Researcher: The starting design is an 82-residue minibinder against an N-acetyltransferase domain-containing protein.

Target: MPVDTHPIRILSQRLSIEPFCEQDAADSFPCITASLTRYMSWEPPASPEEYAQVWGQWLPAIADGSDIVFTVRELVNARFAGLVGLHHTGSETPELGIWIREDKHGLGFGGEAVRAIVQWAGQQVAAESFIYPVATQNRASRRIAEALGGVVIERRMAEKYDSVVYQIPGV

Starting design: MSADEIERLLRAFLSSRVNLRGVRIRVRRRSGRGFNVYIEKNRDFDDDDVDRVMRAFRRFRRYYYRRYDLELFLFLRRRRRR

Structure prediction before any mutation:
């Protein structure tokens, strides 16, 4: 029997980052709250069944490698820490998205996870750079992009929030 | 309302507020009452022009939301691409 884990395993100092699987849904669902999604383009799913409609779309894309949602876990205890998205992997400029569970904010996990993904993706996909949309008011996420050499190439405006799009150079 | 009508009205609204020389405006229906609005220049926008467009677009968006229940999304390219 094939191992249920994917062949992709990205390690950082404190984090293990692997493609999302169905077993991650129970850990991630309660973390997706209105406050977490304030600066995201989607609203919290109202039920595990609604959430399953969302992550069910992730699984075939992960299997063919076109869009990969990664689960982030702490190495020391395997506790769920967040999700990272790498979208349009065949593009010259794949798109990044990240969230870290709110009770683990302020520990540098977001920056550590994004850096690890950018480093891994620079070696594994033919990406010249990455697109990283960030709410204008999300200063922590903006600093992550800037520390990776990102520059603002686009401004966006929507009812829920305004955002800037960073272009982060590839490794 | 159609994407072409919104584009024409937006261009007229912006022309008194921002220098539109070299500026391309495109509007595409996104869904239902939602439209994506793409604004770019044949060269990089300077910071003052970006600010003027953002302020003007916010007023335009508010008006059309209130009057027509339209949802307008701005994509303003600050740096020119090929």
């Amino acid at each position: 029997m094939p191992v249920d884990t994917h062949p992709i395993r990205i390690l950082s100092q404190r984090l293990s980052i692997e493609p999302f699987c169905e077993q991650d849904a129970a850990d991630s669902f309660p973390c997706i709250t209105a406050s977490l999604t304030r600066y995201m383009s989607w609203e919290p799913p109202a039920s595990p069944e609604e959430y399953a409609q969302v992550w069910g779309q992730w699984l075939p894309a992960i299997a063919d490698g076109s869009d990969i949602v990664f689960t982030v876990r702490e190495l020391v205890n395997a506790r769920f820490a967040g999700l990272v998205g790498l979208h349009h992997t065949g593009s010259e400029t794949p798109e990044l998205g990240i969230w870290i569970r709110e009770d683990k904010h302020g520990l540098g996990f977001g920056g550590e996870a994004v850096r690890a993904i950018v480093q891994w993706a620079g070696q594994q996909v033919a990406a010249e750079s990455f697109i990283y949309p960030v709410a204008t008011q999300n200063r922590a996420s903006r600093r992550i992009a800037e520390a990776l050499g990102g520059v603002v190439i686009e401004r966006r405006m929507a009812e829920k929030y305004d955002s800037v799009v960073y272009q982060i150079p590839g490794v | 309302m159609s994407a072409d009508e919104i584009e024409r009205l937006l261009r007229a609204f912006l022309s008194s507020r921002v220098n539109l020389r070299g500026v391309r405006i495109r509007v595409r229906r996104r869904s239902g009452r939602g439209f994506n609005v793409y604004i770019e220049k044949n060269r990089d926008f300077d910071d003052d022009d970006v600010d003027r467009v953002m302020r003007a677009f916010r007023r335009f968006r508010r008006y059309y939301y209130r009057r027509y229940d339209l949802e307008l999304f701005l994509f303003l390219r600050r740096r020119r691409r090929r």

How does it sit?

Modeller: The structures and binding effects here are a prediction model's presumably reasonable guesses, not measurements. The binder's third strand pairs with a target strand, forming backbone hydrogen bonds to the target's Ile153, Arg155 and Met157. The binder's second helix lies alongside, and its Met54, Phe57, Arg58 and Arg61 join Leu74 from the strand around that Met157. Salt bridges link binder Arg58 to target Asp162 and binder Arg77 to target Glu154.

Researcher: What does R61Q do? Binder Arg61 rests against target Met157 and hydrogen-bonds to the backbone of Ala158.

Modeller: It is predicted to be tolerated, without gain, so the starting design remains the incumbent, the best so far. Gln61 lies against target Glu159 instead. Binder Arg77 packs against target Glu154, while Arg78 and Arg79 let go of target Ile153. Those contacts seem dispensable or compensated.

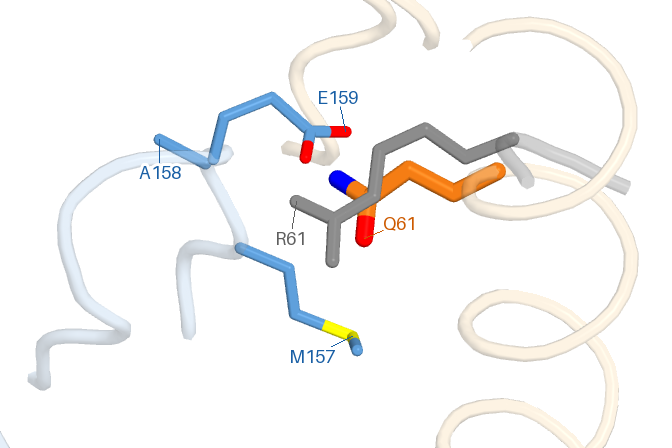
R61Q with target Met157, Ala158 and Glu159, showing the old side chain in gray, the new in orange and target residues in blue. Only one of the repeated predictions is pictured each time, with dashes for its possible hydrogen bonds; a bond that most other predictions lack is treated as absent in the text.

Researcher: And M54Q, where the binder's methionine lies against target Arg155 and Met157?

Modeller: Predicted binding is much weaker, with no reliable placement of the binder. Glutamine is similar in length but polar, and probably suits the greasy surface of Met157 poorly.

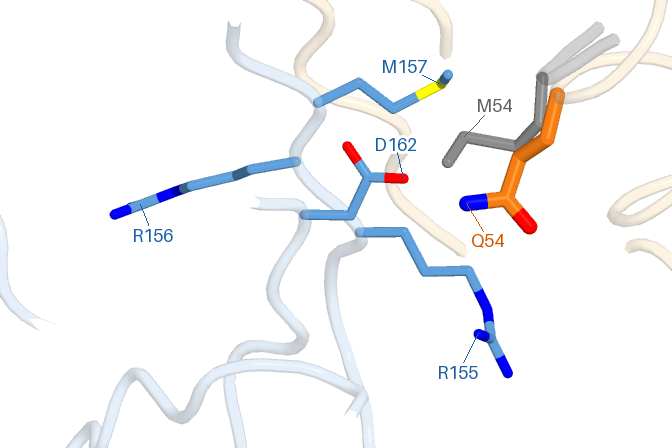
M54Q with target Arg155, Arg156, Met157 and Asp162.

Researcher: Binder Leu72, on the third strand, only grazes target Met157. What about L72Y?

Modeller: That is predicted to be severely damaging, and the binding arrangement becomes uncertain. So slight a contact doesn't explain it, though the larger ring might disturb the binder's own packing.

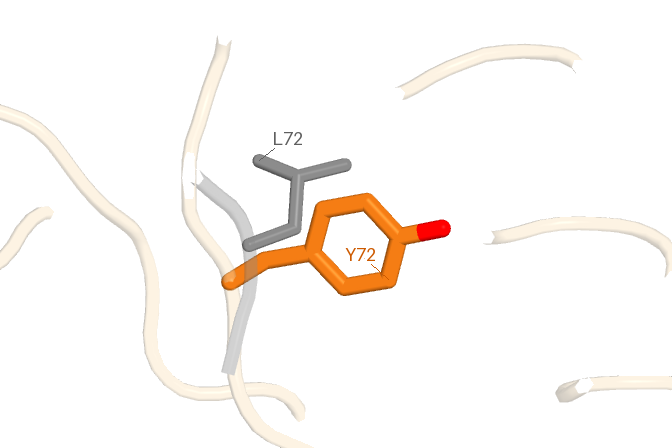
L72Y, with no target residue close enough to draw.

Researcher: Take R61E, L74E and R77K together. Binder Arg61 touches target Met157 and Ala158, Leu74 pairs with and packs against Met157, and Arg77 bridges to Glu154.

Modeller: Predicted binding falls sharply, leaving no trustworthy complex. Burying a charge beside Met157 at position 74 is a plausible cause, but the substitutions can't be separated.

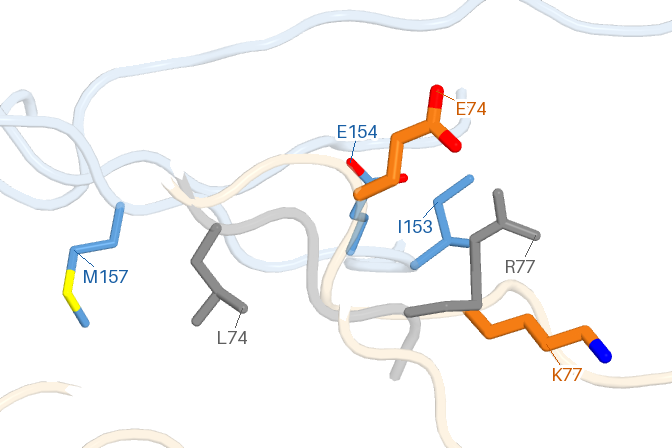
L74E and R77K laid onto the earlier design's pose, with target Ile153, Glu154 and Met157.

Researcher: What about A12E, D47E and L76I? Binder Ala12 and Asp47 have no lasting target contact, and Leu76 makes a backbone hydrogen bond with target Arg155.

Modeller: The combination is predicted to be advantageous and becomes the incumbent. Glu12 makes no steady contact, Ile76 keeps the backbone bond, and Glu47 forms a salt bridge with Arg155. Binder Asp51 also bridges to that arginine and Val50 packs against it, while Arg77 settles against target Glu154. Binder Met54 leaves Arg155, and the backbone bonds to target Ile153 go. Surrounding Arg155 with acids probably helps, though this design alone can't assign credit.

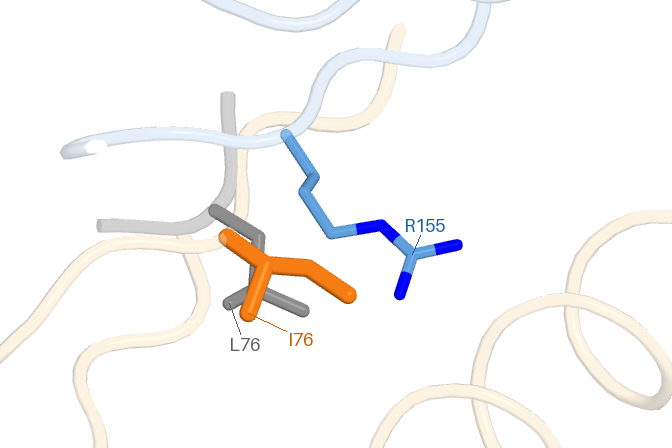
L76I with target Arg155.

Researcher: How do M54H, F73K and L74F fare? Binder Met54 and Leu74 contact target Met157, and Phe73 lies on Ala158.

Modeller: They are predicted to be very damaging, and the binder finds no dependable position. Rings replacing both aliphatic neighbours of Met157 may spoil the fit, but no single substitution can be blamed.

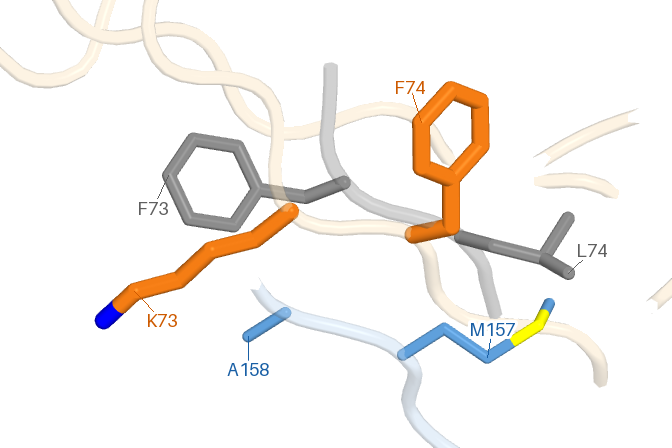
L74F and F73K with target Met157 and Ala158.

Researcher: And G22R, at a binder loop glycine with no steady target contact?

Modeller: Predicted binding is essentially unchanged, and the incumbent stays. Arg22 doesn't engage the target either, so its charge presumably has nothing to act on.

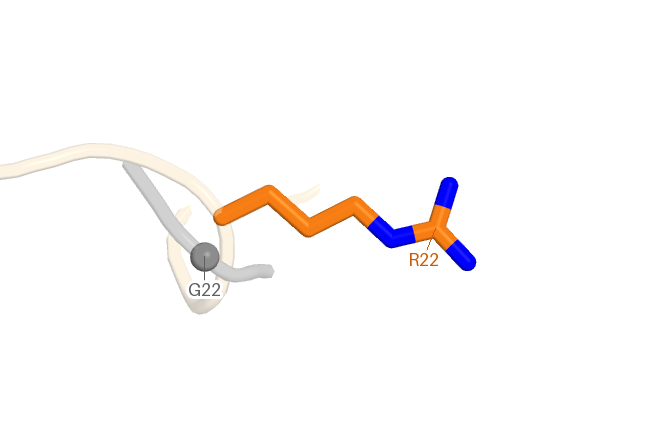
G22R, with no target residue near enough to show.

Researcher: Binder Arg58 lies along target Met157 and bridges to Asp162. What happens with R58Q?

Modeller: Predicted binding is weaker. Gln58 still covers Met157 but cannot make the salt bridge. Binder Glu47 also loses its bridge to target Arg155, and Arg61 its bond to target Ala158, suggesting that Arg58 steadies the whole helix on the target.

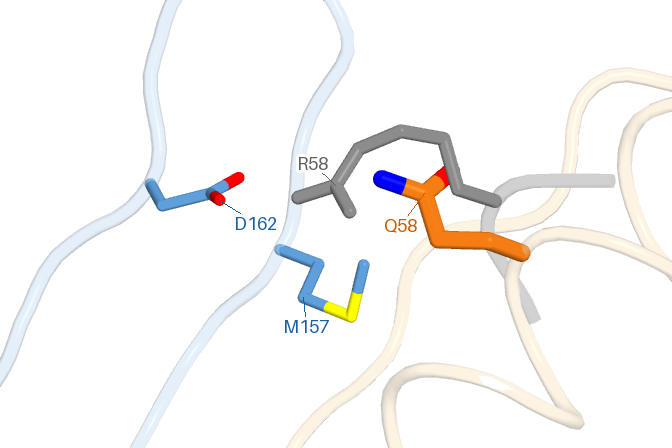
R58Q with target Met157 and Asp162.

Researcher: What of E47D, restoring aspartate where binder Glu47 bridges to target Arg155?

Modeller: The reversal is predicted to be damaging. Asp47 holds no steady target contact. It has the same charge but is one methylene shorter, so reach probably matters. This isolates Glu47 as a contributor to the earlier gain.

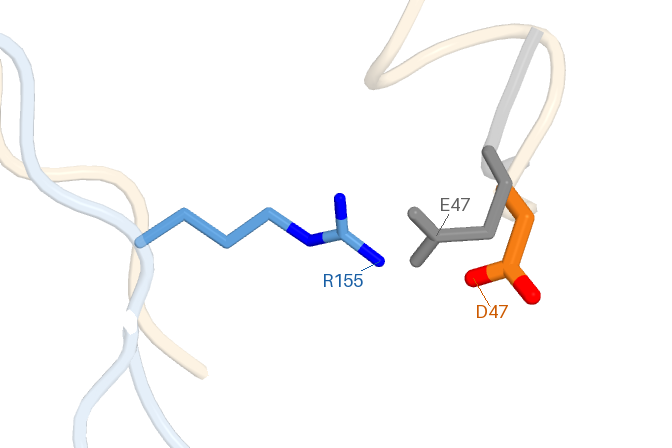
E47D with target Arg155.

Researcher: And R58L, replacing the binder arginine that touches target Met157 and Asp162?

Modeller: Predicted binding is far weaker, with no convincing pose. Leucine cannot pair with Asp162, and its branched, nonpolar side chain may fit this spot less well than glutamine's longer, polar one.

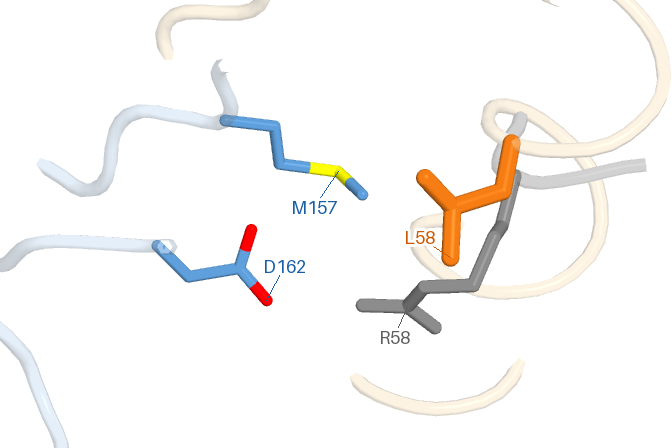
R58L with target Met157 and Asp162.

Researcher: What about R58G, at the same arginine with the same contacts?

Modeller: Heavy damage is predicted, and the binder's placement is unresolved. Glycine offers neither packing nor charge, and tends to destabilize helices. Arginine probably suits this position because its stem covers Met157 while its tip reaches Asp162.

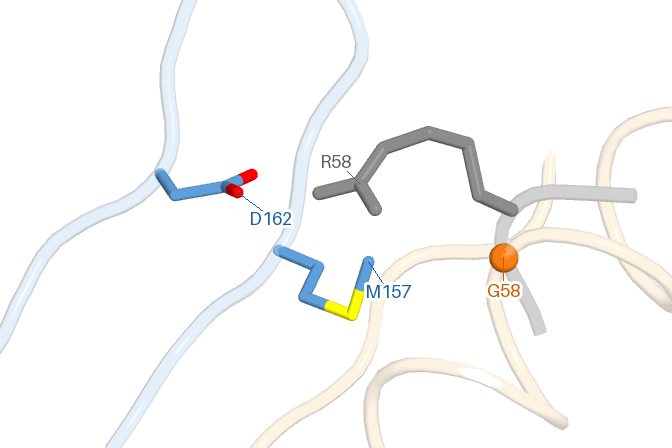
R58G with target Met157 and Asp162.

Researcher: In the incumbent, binder Met54 sits against target Met157. How does M54Y do?

Modeller: It is predicted to be strongly damaging, again without a credible complex. Tyrosine may be too bulky and rigid. Together with the glutamine result, that suggests a need for a side chain both nonpolar and flexible.

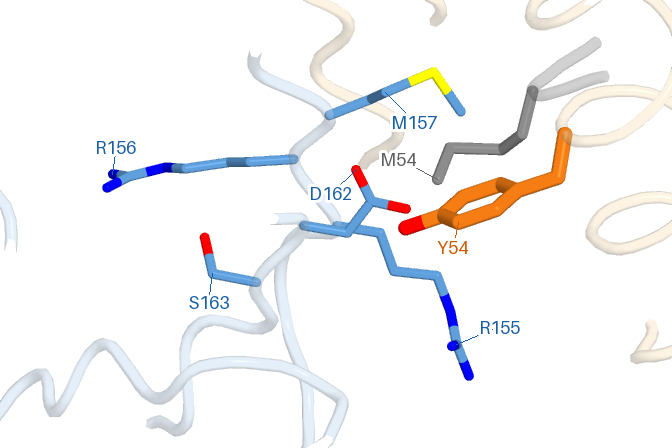
M54Y with target Arg155, Arg156, Met157, Asp162 and Ser163.

Researcher: Binder Lys41, on the second strand, has no steady contact with the target. What does K41Y do?

Modeller: Predicted binding is stronger, making this the incumbent. Tyr41 has no steady target contact either, but binder Ile76 now packs against target Arg155. Tyrosine favors strands and might firm up the binder's sheet, though the contacts don't establish a cause.

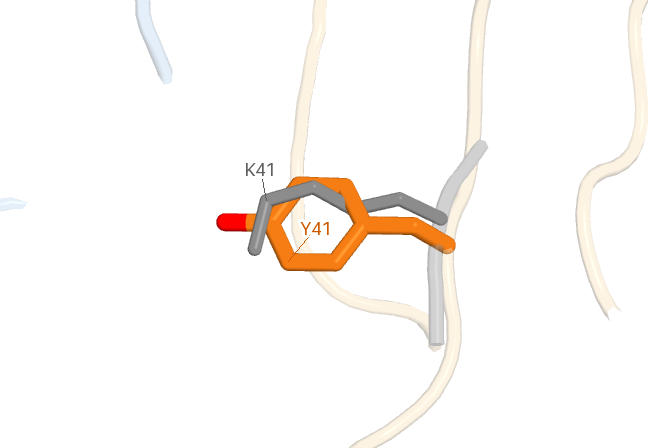
K41Y, with no target residue within drawing range.

Researcher: And E71D? Binder Glu71 sits near the like charge of target Glu159.

Modeller: It is predicted to be tolerated, and the incumbent stands. The shorter Asp71 no longer stays near the target, so the apparent repulsion probably costs little.

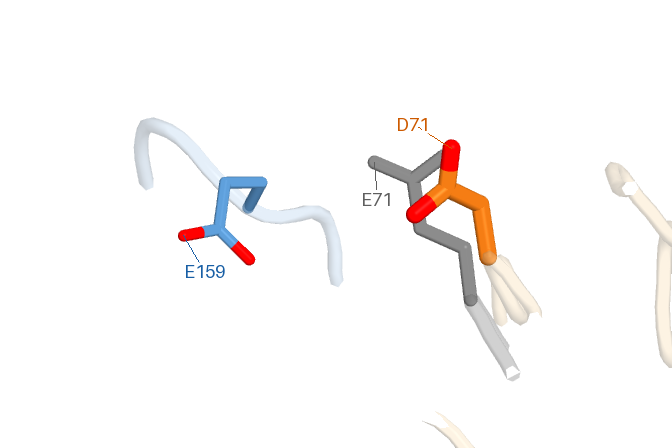
E71D with target Glu159.

Researcher: Consider E47K, F57M and F75I. Binder Glu47 bridges to target Arg155, Phe57 touches Met157, and Phe75 lies across Glu154 and Arg156.

Modeller: This design has weaker predicted binding. Lys47 loses the bridge, Met57 still touches Met157, and Ile75 keeps only Glu154. Binder Val50 and Ile76 also come away from Arg155. Losing the bridge fits the E47D result, but the other substitutions may contribute.

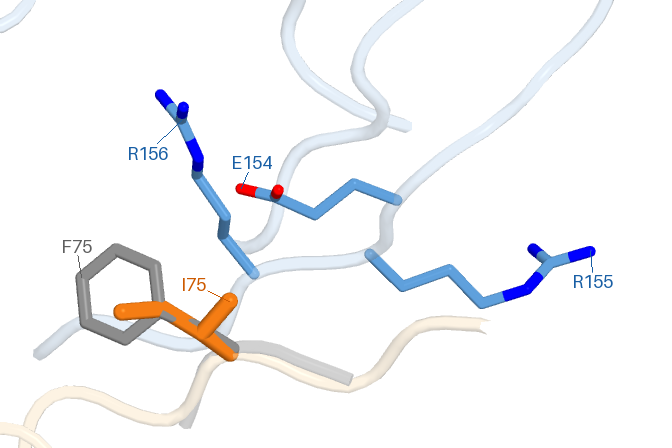
F75I with target Glu154, Arg155 and Arg156.

Researcher: What about F73R alone, where the binder's ring rests on target Ala158?

Modeller: That is predicted to be advantageous, and it is carried forward in the new incumbent. Arg73 keeps the Ala158 contact, lies along target Glu159 and forms a salt bridge with it. Binder Arg30 bridges to Glu159 too. Arginine likely preserves the packing while complementing this acidic loop.

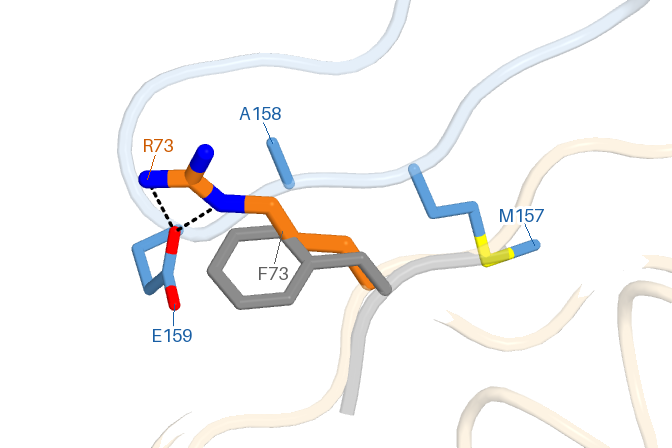
F73R with target Met157, Ala158 and Glu159.

Researcher: How about G22R, R61Q and E71R? Binder Gly22 has no steady target contact, Arg61 bonds to the backbone of target Ala158, and Glu71 is near target Glu159.

Modeller: The predicted effect is neutral, so the incumbent is retained. Arg22 remains unengaged, Gln61 only brushes target Met157, and Arg71 hardly reaches Glu159. That glutamate may already have enough positive partners, or small effects may cancel.

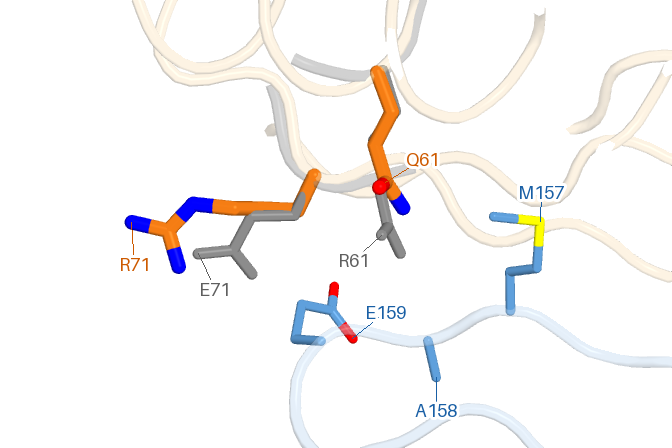
R61Q and E71R with target Met157, Ala158 and Glu159.

Researcher: And D69G, at a binder loop aspartate without a lasting target contact?

Modeller: Predicted binding stays about level, and the substitution isn't kept. Gly69 makes no steady contact either, and the loop presumably accommodates the added flexibility.

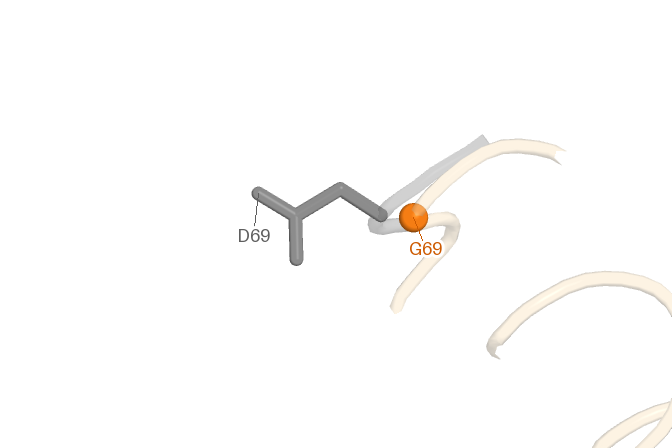
D69G, with no target residue close enough to appear.

Researcher: Which design is best overall?

Modeller: The one carrying A12E, K41Y, D47E, F73R and L76I. Its predicted binding is far stronger than the starting design's, and its interface is confidently modelled.

Final design: MSADEIERLLREFLSSRVNLRGVRIRVRRRSGRGFNVYIEYNRDFDEDDVDRVMRAFRRFRRYYYRRYDLELRLFIRRRRRR

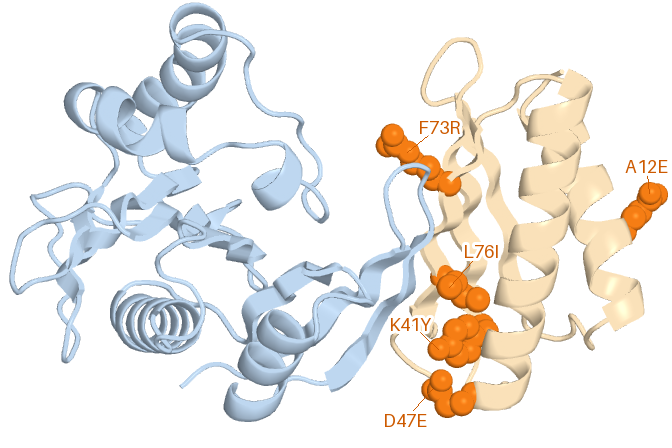
The whole final complex, with the target pale blue, the binder pale orange and side chains that differ from the start as orange spheres.

Researcher: What does this target want from a binder?

Modeller: The predictions favor a strand that pairs through binder positions 74 and 76 with the backbone of target Met157 and Arg155, plus close packing around Met157 from binder Met54, Phe57, Arg58 and Leu74. Position 54 does best with flexible, nonpolar methionine, and position 58 with arginine, which also reaches target Asp162.

Around that core, they favor opposite charges with enough reach: binder Glu47 for target Arg155, and binder Arg73, joined by Arg30, for target Glu159. Binder Arg77 against target Glu154 and Phe75 against target Arg156 persist, though neither is tested alone. Tyrosine at binder position 41 appears to help indirectly, while positions 22, 61, 69 and 71 allow some variation.

They argue against glutamine or tyrosine at binder position 54, tyrosine at 72, a shorter acid at 47 and giving up the arginine at 58. Charged or aromatic residues at 74 also look risky, although that evidence comes only from combined substitutions.